# Fitting a nanobody to a MurR/RpiR regulator

How can a binder cover exposed aromatic and aliphatic side chains while accommodating the charged groups beside them? This is the problem posed by a largely helical site on a MurR/RpiR family transcriptional regulator from Mesorhizobium. All structures and binding effects here are computed, and none is measured.

Target: MANVELLAARPVSQRPMPARNGRPTPPPTLVAALASGPKLVAKHPALGDFLRSRWADAAFMTATGMAEATGLPTTTLIRLLAALGYPNFRSFRDTVRAQLRST

Starting nanobody: EVQLVESGGGLVQPGRSLTLSCAASGFTVSNYVMGWYRQAPGKQRELVAAIGSNGLEYIDSVRGRFTISRDNAKNSIYLQMNSLRPEDTALYYCARIPRVLGPGGSRQYWGQGTQVTVSS

In silico complex, binder last:
């Protein structure tokens, strides 16, 4: 069962889902992203392992650095993160950094 | 058992320096992301600095003034605080950040904190 404090969410990333007015949806929590893409994560085991067991390290990385750590080309990492709901690396890293700031 | 023991806090004048220490036992600090957090009266606890295996990070208000470091031989982390300001007044905590995300992951562990007071 997921940790309730992790799932109870970082308020900074919790905006109402925009209606059909073109506003972007907020990026998911890391737990939600892993849950929404289990086949994608299973197909890329080094990325899945990184997100589960080294998530906090991403706060200190560039996209290139994380790509190297996961054995992926940088463009592939960015595409996979987008498929998980992070439109760019900065959005993903901001989510990681927000999680580090929570107690 | 996991223990984190902070020390080095005190009362200092603005512009002075302090070094905080955190001695860890029950785990190896280099295997974890470690952090310094602070909580001022009436405010939420906030991250100050963090150190992982491949880097370190600071919040903007301390960048250039504070330095986090790790001594693996002493299983300890430190926070060198230079150019201290009254707004740095807080209870400072050492923390071990959980490695595993989701159910069954490690809990975040905290020390008891060390008080830093910056006042004329």
């Amino acid at each position: 069962m997921a940790n309730v404090e992790l799932l109870a969410a970082r308020p900074v990333s919790q905006r109402p889902m925009p209606a059909r007015n073109g506003r972007p949806t907020p990026p998911p929590t890391l737990v939600a992203a892993l849950a929404s893409g289990p086949k994608l994560v299973a197909k890329h085991p080094a990325l899945g392992d990184f997100l589960r067991s080294r998530w906090a390290d991403a706060a200190f990385m560039t996209a290139t650095g994380m790509a190297e750590a996961t054995g992926l080309p940088t463009t592939t990492l960015i595409r996979l993160l987008a498929a998980l709901g992070y439109p760019n690396f900065r959005s993903f890293r901001d989510t990681v950094r927000a999680q580090l700031r929570s107690t | 058992e996991v223990q984190l023991v902070e020390s080095g806090g005190g009362l200092v004048q603005p512009g002075r320096s302090l070094t905080l220490s955190c001695a860890a036992s029950g785990f190896t600090v280099s295997n974890y992301v470690m952090g310094w957090y602070r909580q001022a009266p009436g405010k939420q606890r906030e991250l100050v600095a963090a150190i992982g295996s491949n880097g370190l990070e600071y919040i903007d208000s301390v960048r250039g003034r504070f330095t986090i470091s790790r001594d693996n031989a002493k299983n300890s982390i430190y926070l060198q605080m230079n150019s201290l300001r009254p707004e740095d007044t807080a209870l400072y905590y050492c923390a071990r950040i959980p490695r595993v995300l989701g159910p069954g992951g490690s809990r975040q562990y905290w020390g008891q904190g060390t008080q830093v007071t910056v006042s004329s």

Numbering is sequential along each chain, with no antibody scheme. Initially, the binder's CDR3 meets target W55 and its neighbours, CDR1 and CDR2 gather around target F60, and the framework touches the target's C-terminal end. Each round alters the template, meaning the best design so far.

## 1. V100→P

In predicted binding, is V100→P an improvement or a regression over the template?

A regression. Binder V100, in CDR3, only grazes target R52 and W55, yet the variant has no reliable pose. Proline may restrict the backbone in a way that misplaces the hydrogen-bonding residues on either side.

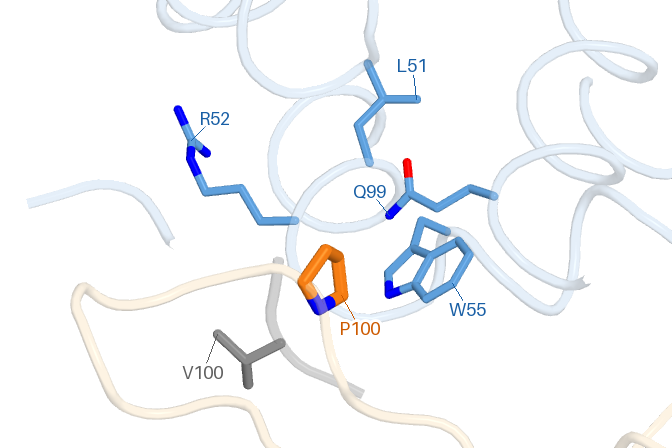
V100→P laid onto the template's pose, with the old side chain gray, the new one orange and target L51, R52, W55 and Q99 blue. Each close-up shows one of several predicted models, with close polar atoms joined by dashes; a bond that most other predictions lack is treated as absent in the text.

## 2. L101→W

Is it true that L101→W leaves predicted binding unaffected?

No, it drops. Binder L101, in CDR3, nestles among target L30, V31, R52 and W55 and pairs its backbone with that of R52. Tryptophan may be too bulky here, though no dependable pose confirms this.

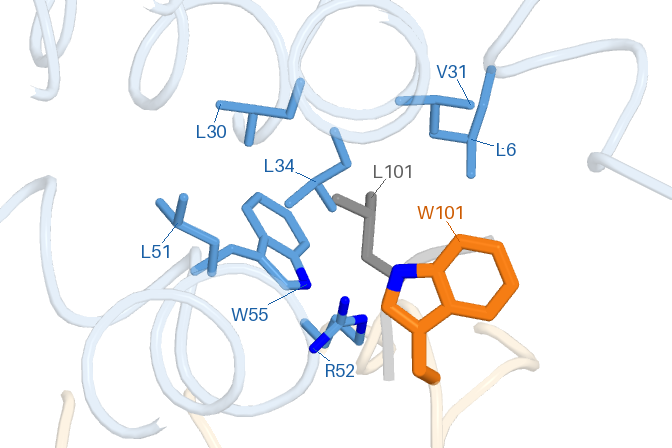
L101→W laid onto the template's pose, near target L30, V31, R52 and W55.

## 3. L56→P

Does L56→P push the expected affinity up or down?

Down. Binder L56, in CDR2, merely brushes target F60, and the variant cannot be placed confidently. With so little contact to lose, proline's rigid backbone and missing amide hydrogen are the likelier cause.

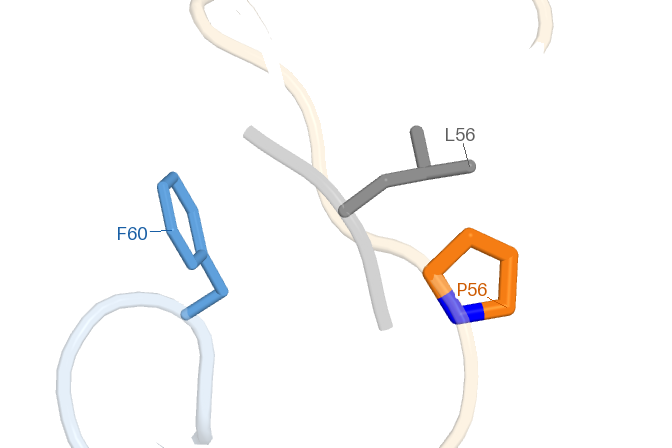
L56→P beside target F60.

## 4. Q108→E

Does Q108→E compromise modelled binding?

No, it matches the template, which stays. This CDR3 position goes from skimming target S102 to packing against T103, while binder R45 loses its T103 contact. The gain and loss may cancel.

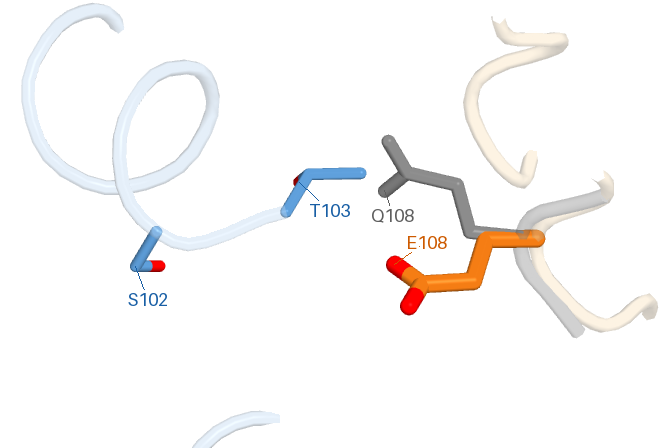
Q108→E beside target S102 and T103.

## 5. P98→L and V100→Y

How do P98→L and V100→Y alter predicted recognition of the target?

Recognition worsens. In the template's CDR3, P98 hydrogen-bonds through its backbone to target W55, which binder V100 hardly touches. The variant's pose is uncertain. The loop may change shape, but neither swap can be blamed alone.

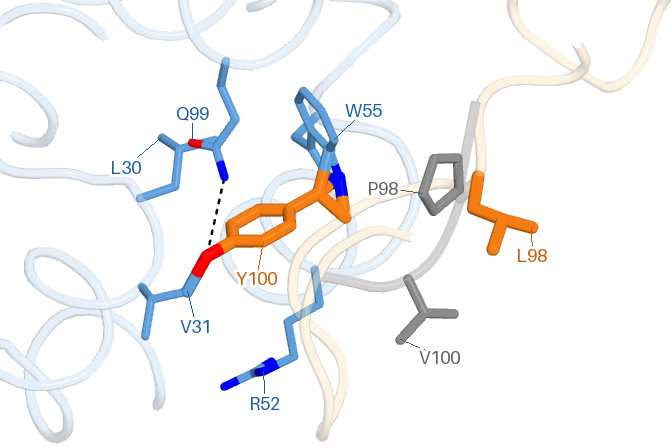
P98→L and V100→Y near target L30, V31, R52, W55 and Q99.

## 6. P98→I

Is P98→I a step forward or back in computed binding?

A step back, with no trustworthy pose. Isoleucine still offers a backbone carbonyl, so proline probably contributes by holding CDR3 in position for the hydrogen bond to target W55.

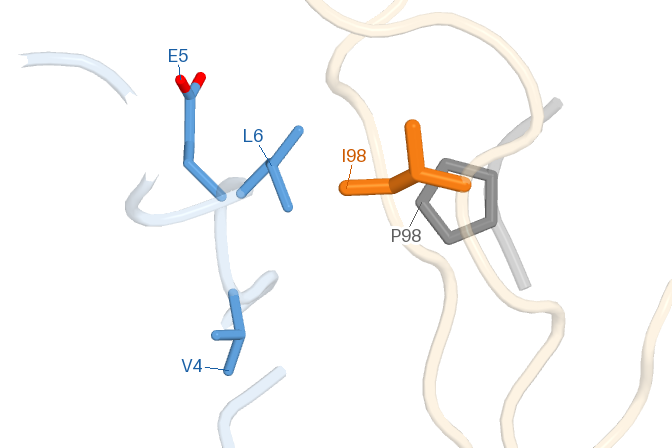
P98→I with target V4, E5 and L6.

## 7. L101→V and Q108→N

Would L101→V with Q108→N leave predicted binding as it is?

No, it falls, and the pose becomes uncertain. Both CDR3 side chains shorten. Valine may fail to reach target L30 and V31 as leucine does, although the asparagine's share is unknown.

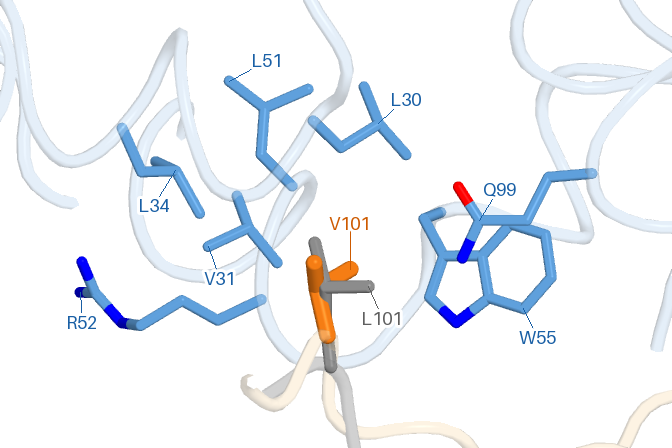
L101→V near target L30, V31, R52 and W55.

## 8. V33→L and I97→V

Which way do V33→L and I97→V move the expected affinity?

Down. Binder V33, in CDR1, rests on target A56, D57 and F60, while binder I97, in CDR3, lies against target W55 and L100. Crowding at the first position or a gap at the second is plausible, but no reliable pose distinguishes them.

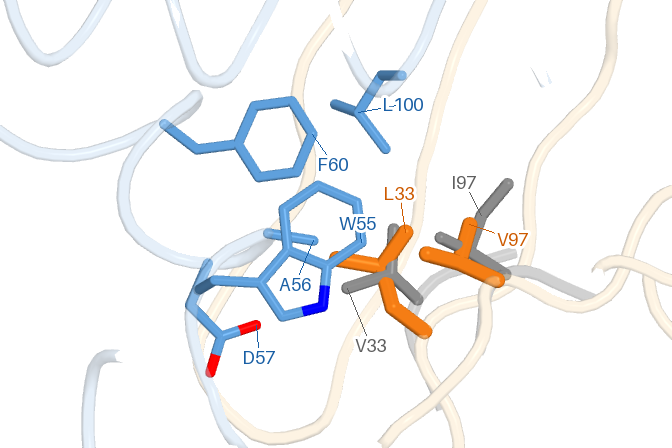
V33→L and I97→V among target W55, A56, D57, F60 and L100.

## 9. A50→T and I51→F

Do A50→T and I51→F compromise predicted binding?

Yes, they do. In the binder's CDR2, A50 sits against target F60 and I51 only just reaches it. Either larger replacement could disturb this fit, and the variant has no convincing placement.

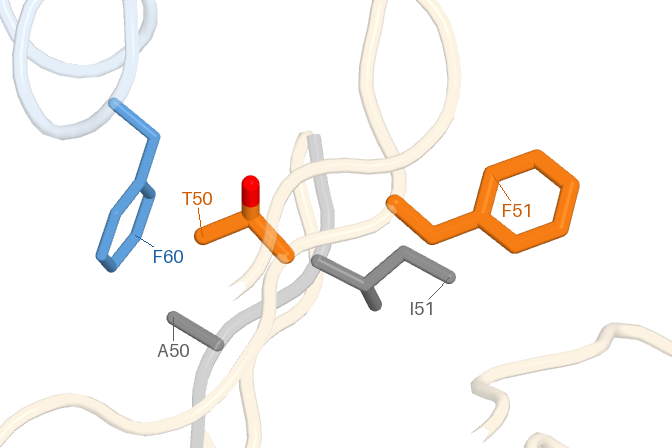
A50→T and I51→F beside target F60.

## 10. P103→G

What does P103→G do to modelled recognition?

It is essentially unchanged, and the template stays. Neither residue at this CDR3 position touches the target steadily. Binder Q108 replaces R45 against target T103, with no evident benefit.

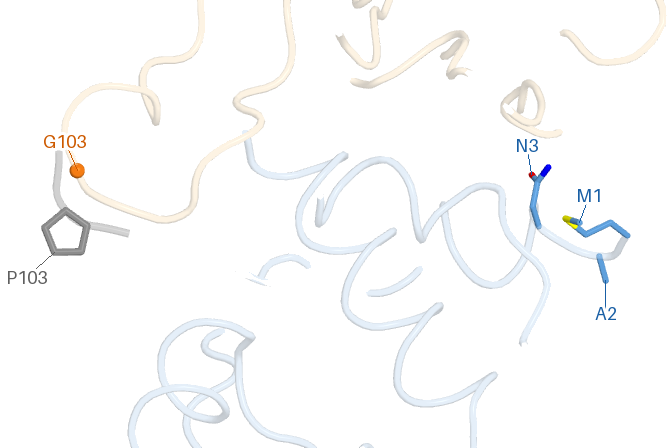
P103→G with target M1, A2 and N3.

## 11. N54→L

Is N54→L an improvement or a regression in predicted binding?

Neither; it performs on par and is not kept. In CDR2, leucine packs against target M61, which asparagine only grazes. The greasy pairing is reasonable, but binder R45 leaves target T103, perhaps offsetting it.

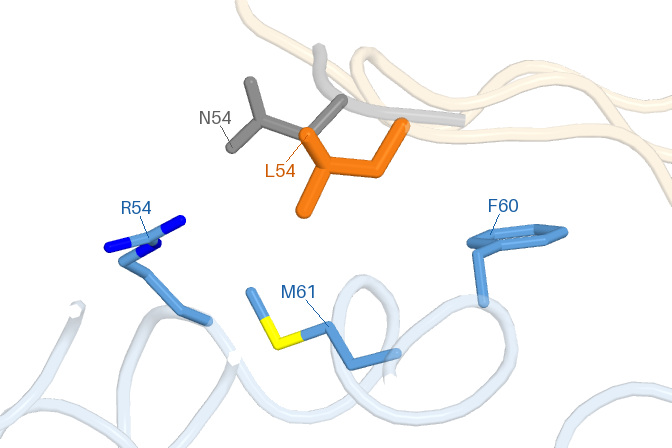
N54→L near target R54, F60 and M61.

## 12. R99→K

Is it true that R99→K leaves computed binding unaffected?

Yes, essentially, so arginine stays. Lysine preserves this CDR3 position's charge and its backbone hydrogen bond to target W55. Added packing and a backbone hydrogen bond with target S53 bring no clear gain, which the contacts do not explain.

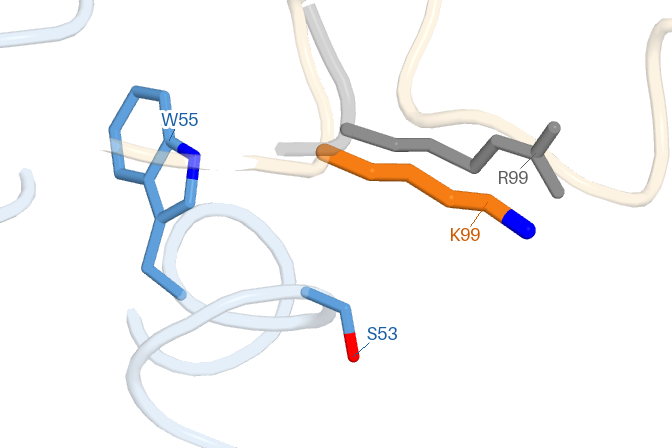
R99→K beside target S53 and W55.

## 13. V33→I and R99→L

Do V33→I and R99→L raise or lower the predicted affinity?

They lower it, leaving no dependable pose. Isoleucine adds bulk where binder V33 meets target A56, D57 and F60, and leucine removes a charge where the binder's backbone bonds to target W55. Either could be responsible.

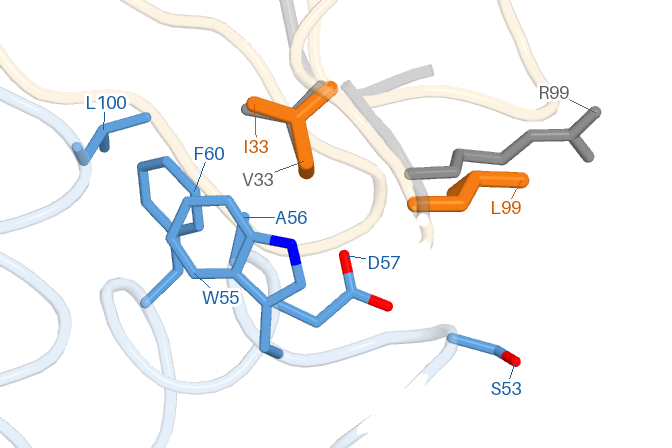
V33→I and R99→L near target S53, W55, A56, D57 and F60.

## 14. G52→N and E57→I

Do G52→N and E57→I compromise modelled binding?

No, they bring a large improvement, and the variant becomes the template. Both lie in CDR2. Binder G52 scarcely touches target D57 and F60, whereas N52 hydrogen-bonds to D57 and packs against F60. Binder E57 lies against target F60 and forms a salt bridge with R97, whereas I57 gives up that bridge and covers target A59 and F60.

The pose shifts, and binder Q108 takes over from R45 at target T103. Nonpolar cover for the ring and a polar partner for the aspartate plausibly outweigh the lost bridge, but the credit belongs to the pair.

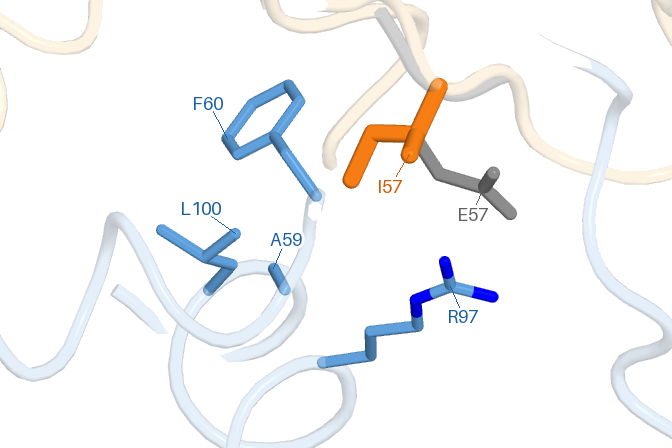
E57→I near target A59, F60, R97 and L100, with the old binder laid onto the new pose.

## 15. L56→A

How does L56→A alter predicted recognition?

Recognition improves, and the swap joins the template. Alanine, like leucine, only brushes target F60. However, the pose shifts: binder I57 gains packing against target R97, while binder L47 loses contact with target L100. A smaller side chain may let CDR2 settle without the backbone constraint of proline.

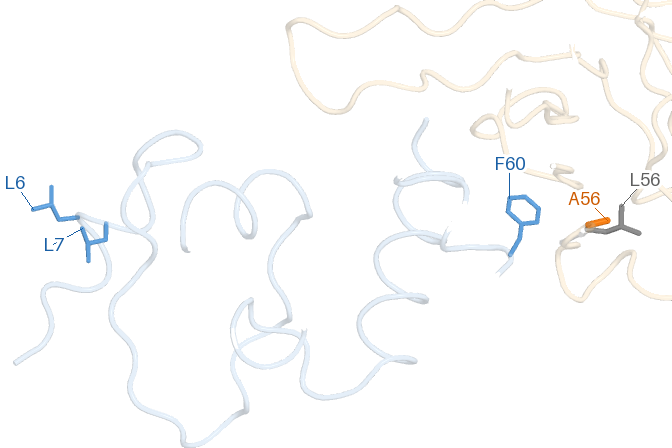
L56→A with target L6, L7 and F60.

## 16. N52→W

In computed binding, is N52→W an improvement or a regression?

A large regression. Tryptophan packs against target D57 and F60 but loses asparagine's hydrogen bond to D57. Covering a carboxylate without that polar partner is probably costly, and the extra bulk may add to the penalty.

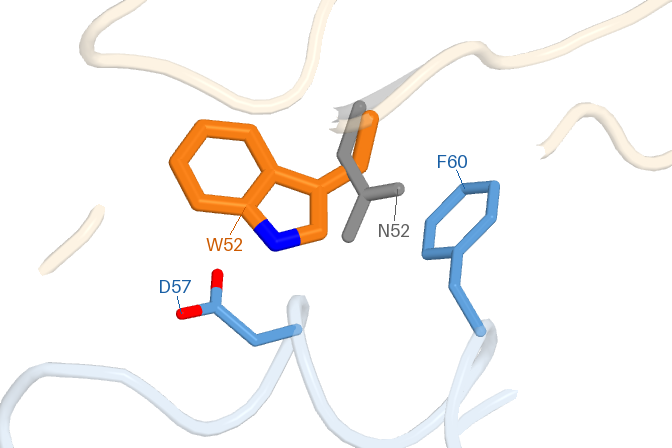
N52→W beside target D57 and F60, with the old binder laid onto the new pose.

## 17. Q108→P

Would Q108→P leave predicted binding unaffected?

No, it rises, and this variant becomes the template. Proline keeps glutamine's contact with target T103, and binder S106 now rests against target W55. Since glutamate here made little difference in an earlier template, the benefit may come from proline shaping CDR3.

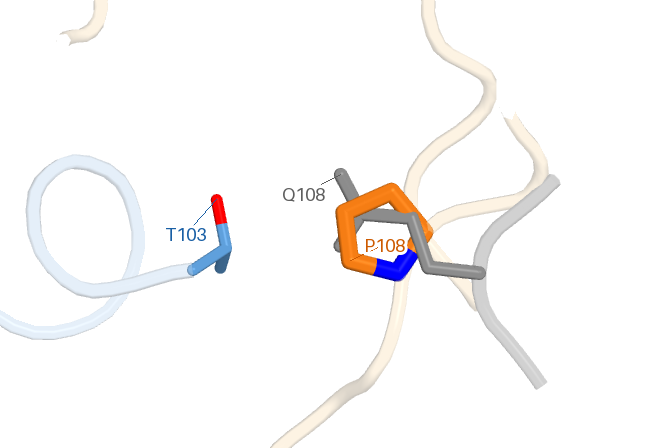
Q108→P beside target T103.

## 18. L101→Y

Does L101→Y push the expected affinity up or down?

Down, so leucine stays. Tyrosine retains leucine's contacts, reaches target Q99 and hydrogen-bonds to the backbone of target V31, but binder S106 loses target W55. Accommodating the ring may disturb the loop at a cost greater than the new contacts repay.

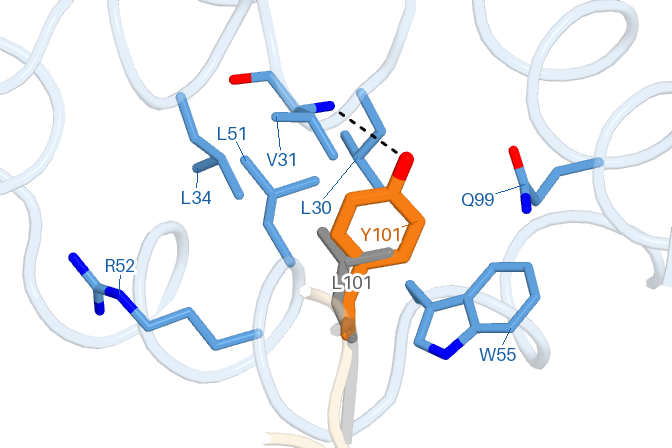
L101→Y among target L30, V31, R52, W55 and Q99.

## What this target wants

The best design comes from round 17. It carries G52→N, L56→A, E57→I and Q108→P, has a confidently modelled interface, and is predicted to bind far better than the start.

Final nanobody: EVQLVESGGGLVQPGRSLTLSCAASGFTVSNYVMGWYRQAPGKQRELVAAINSNGAIYIDSVRGRFTISRDNAKNSIYLQMNSLRPEDTALYYCARIPRVLGPGGSRPYWGQGTQVTVSS

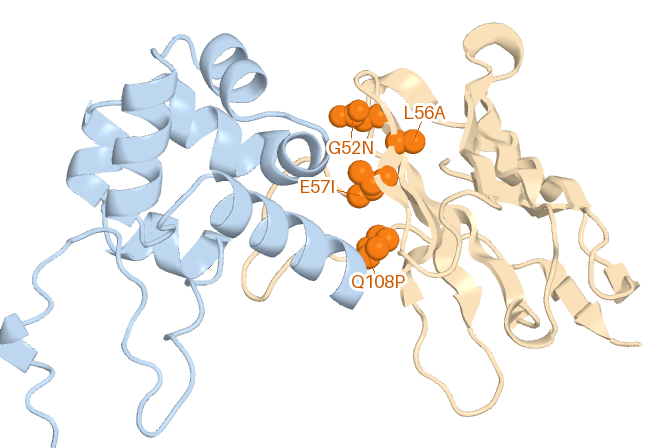
The whole final complex, with the target pale blue, the binder pale orange and side chains that differ from the start as orange spheres.

Around target F60, the predictions favor compact nonpolar side chains at binder V33 and A50, with I57 covering the ring and N52 supplying a hydrogen bond to target D57. They also prefer a small alanine at binder position 56.

Around target W55, they favor aliphatic packing from binder I97 and L101, with P98 and P108 probably shaping the loop and S106 adding contact. The binder's framework completes the interface, with Y37 bonding to the backbone of target L100, L47 against target R101 and W110 against target T103.

In the binder, the predictions disfavor tryptophan at 52, tryptophan or tyrosine at 101, isoleucine at 98, and proline at 56 or 100. Larger residues at 33 and 50 and shorter ones at 97 and 101 also look risky, though that evidence comes only from paired swaps.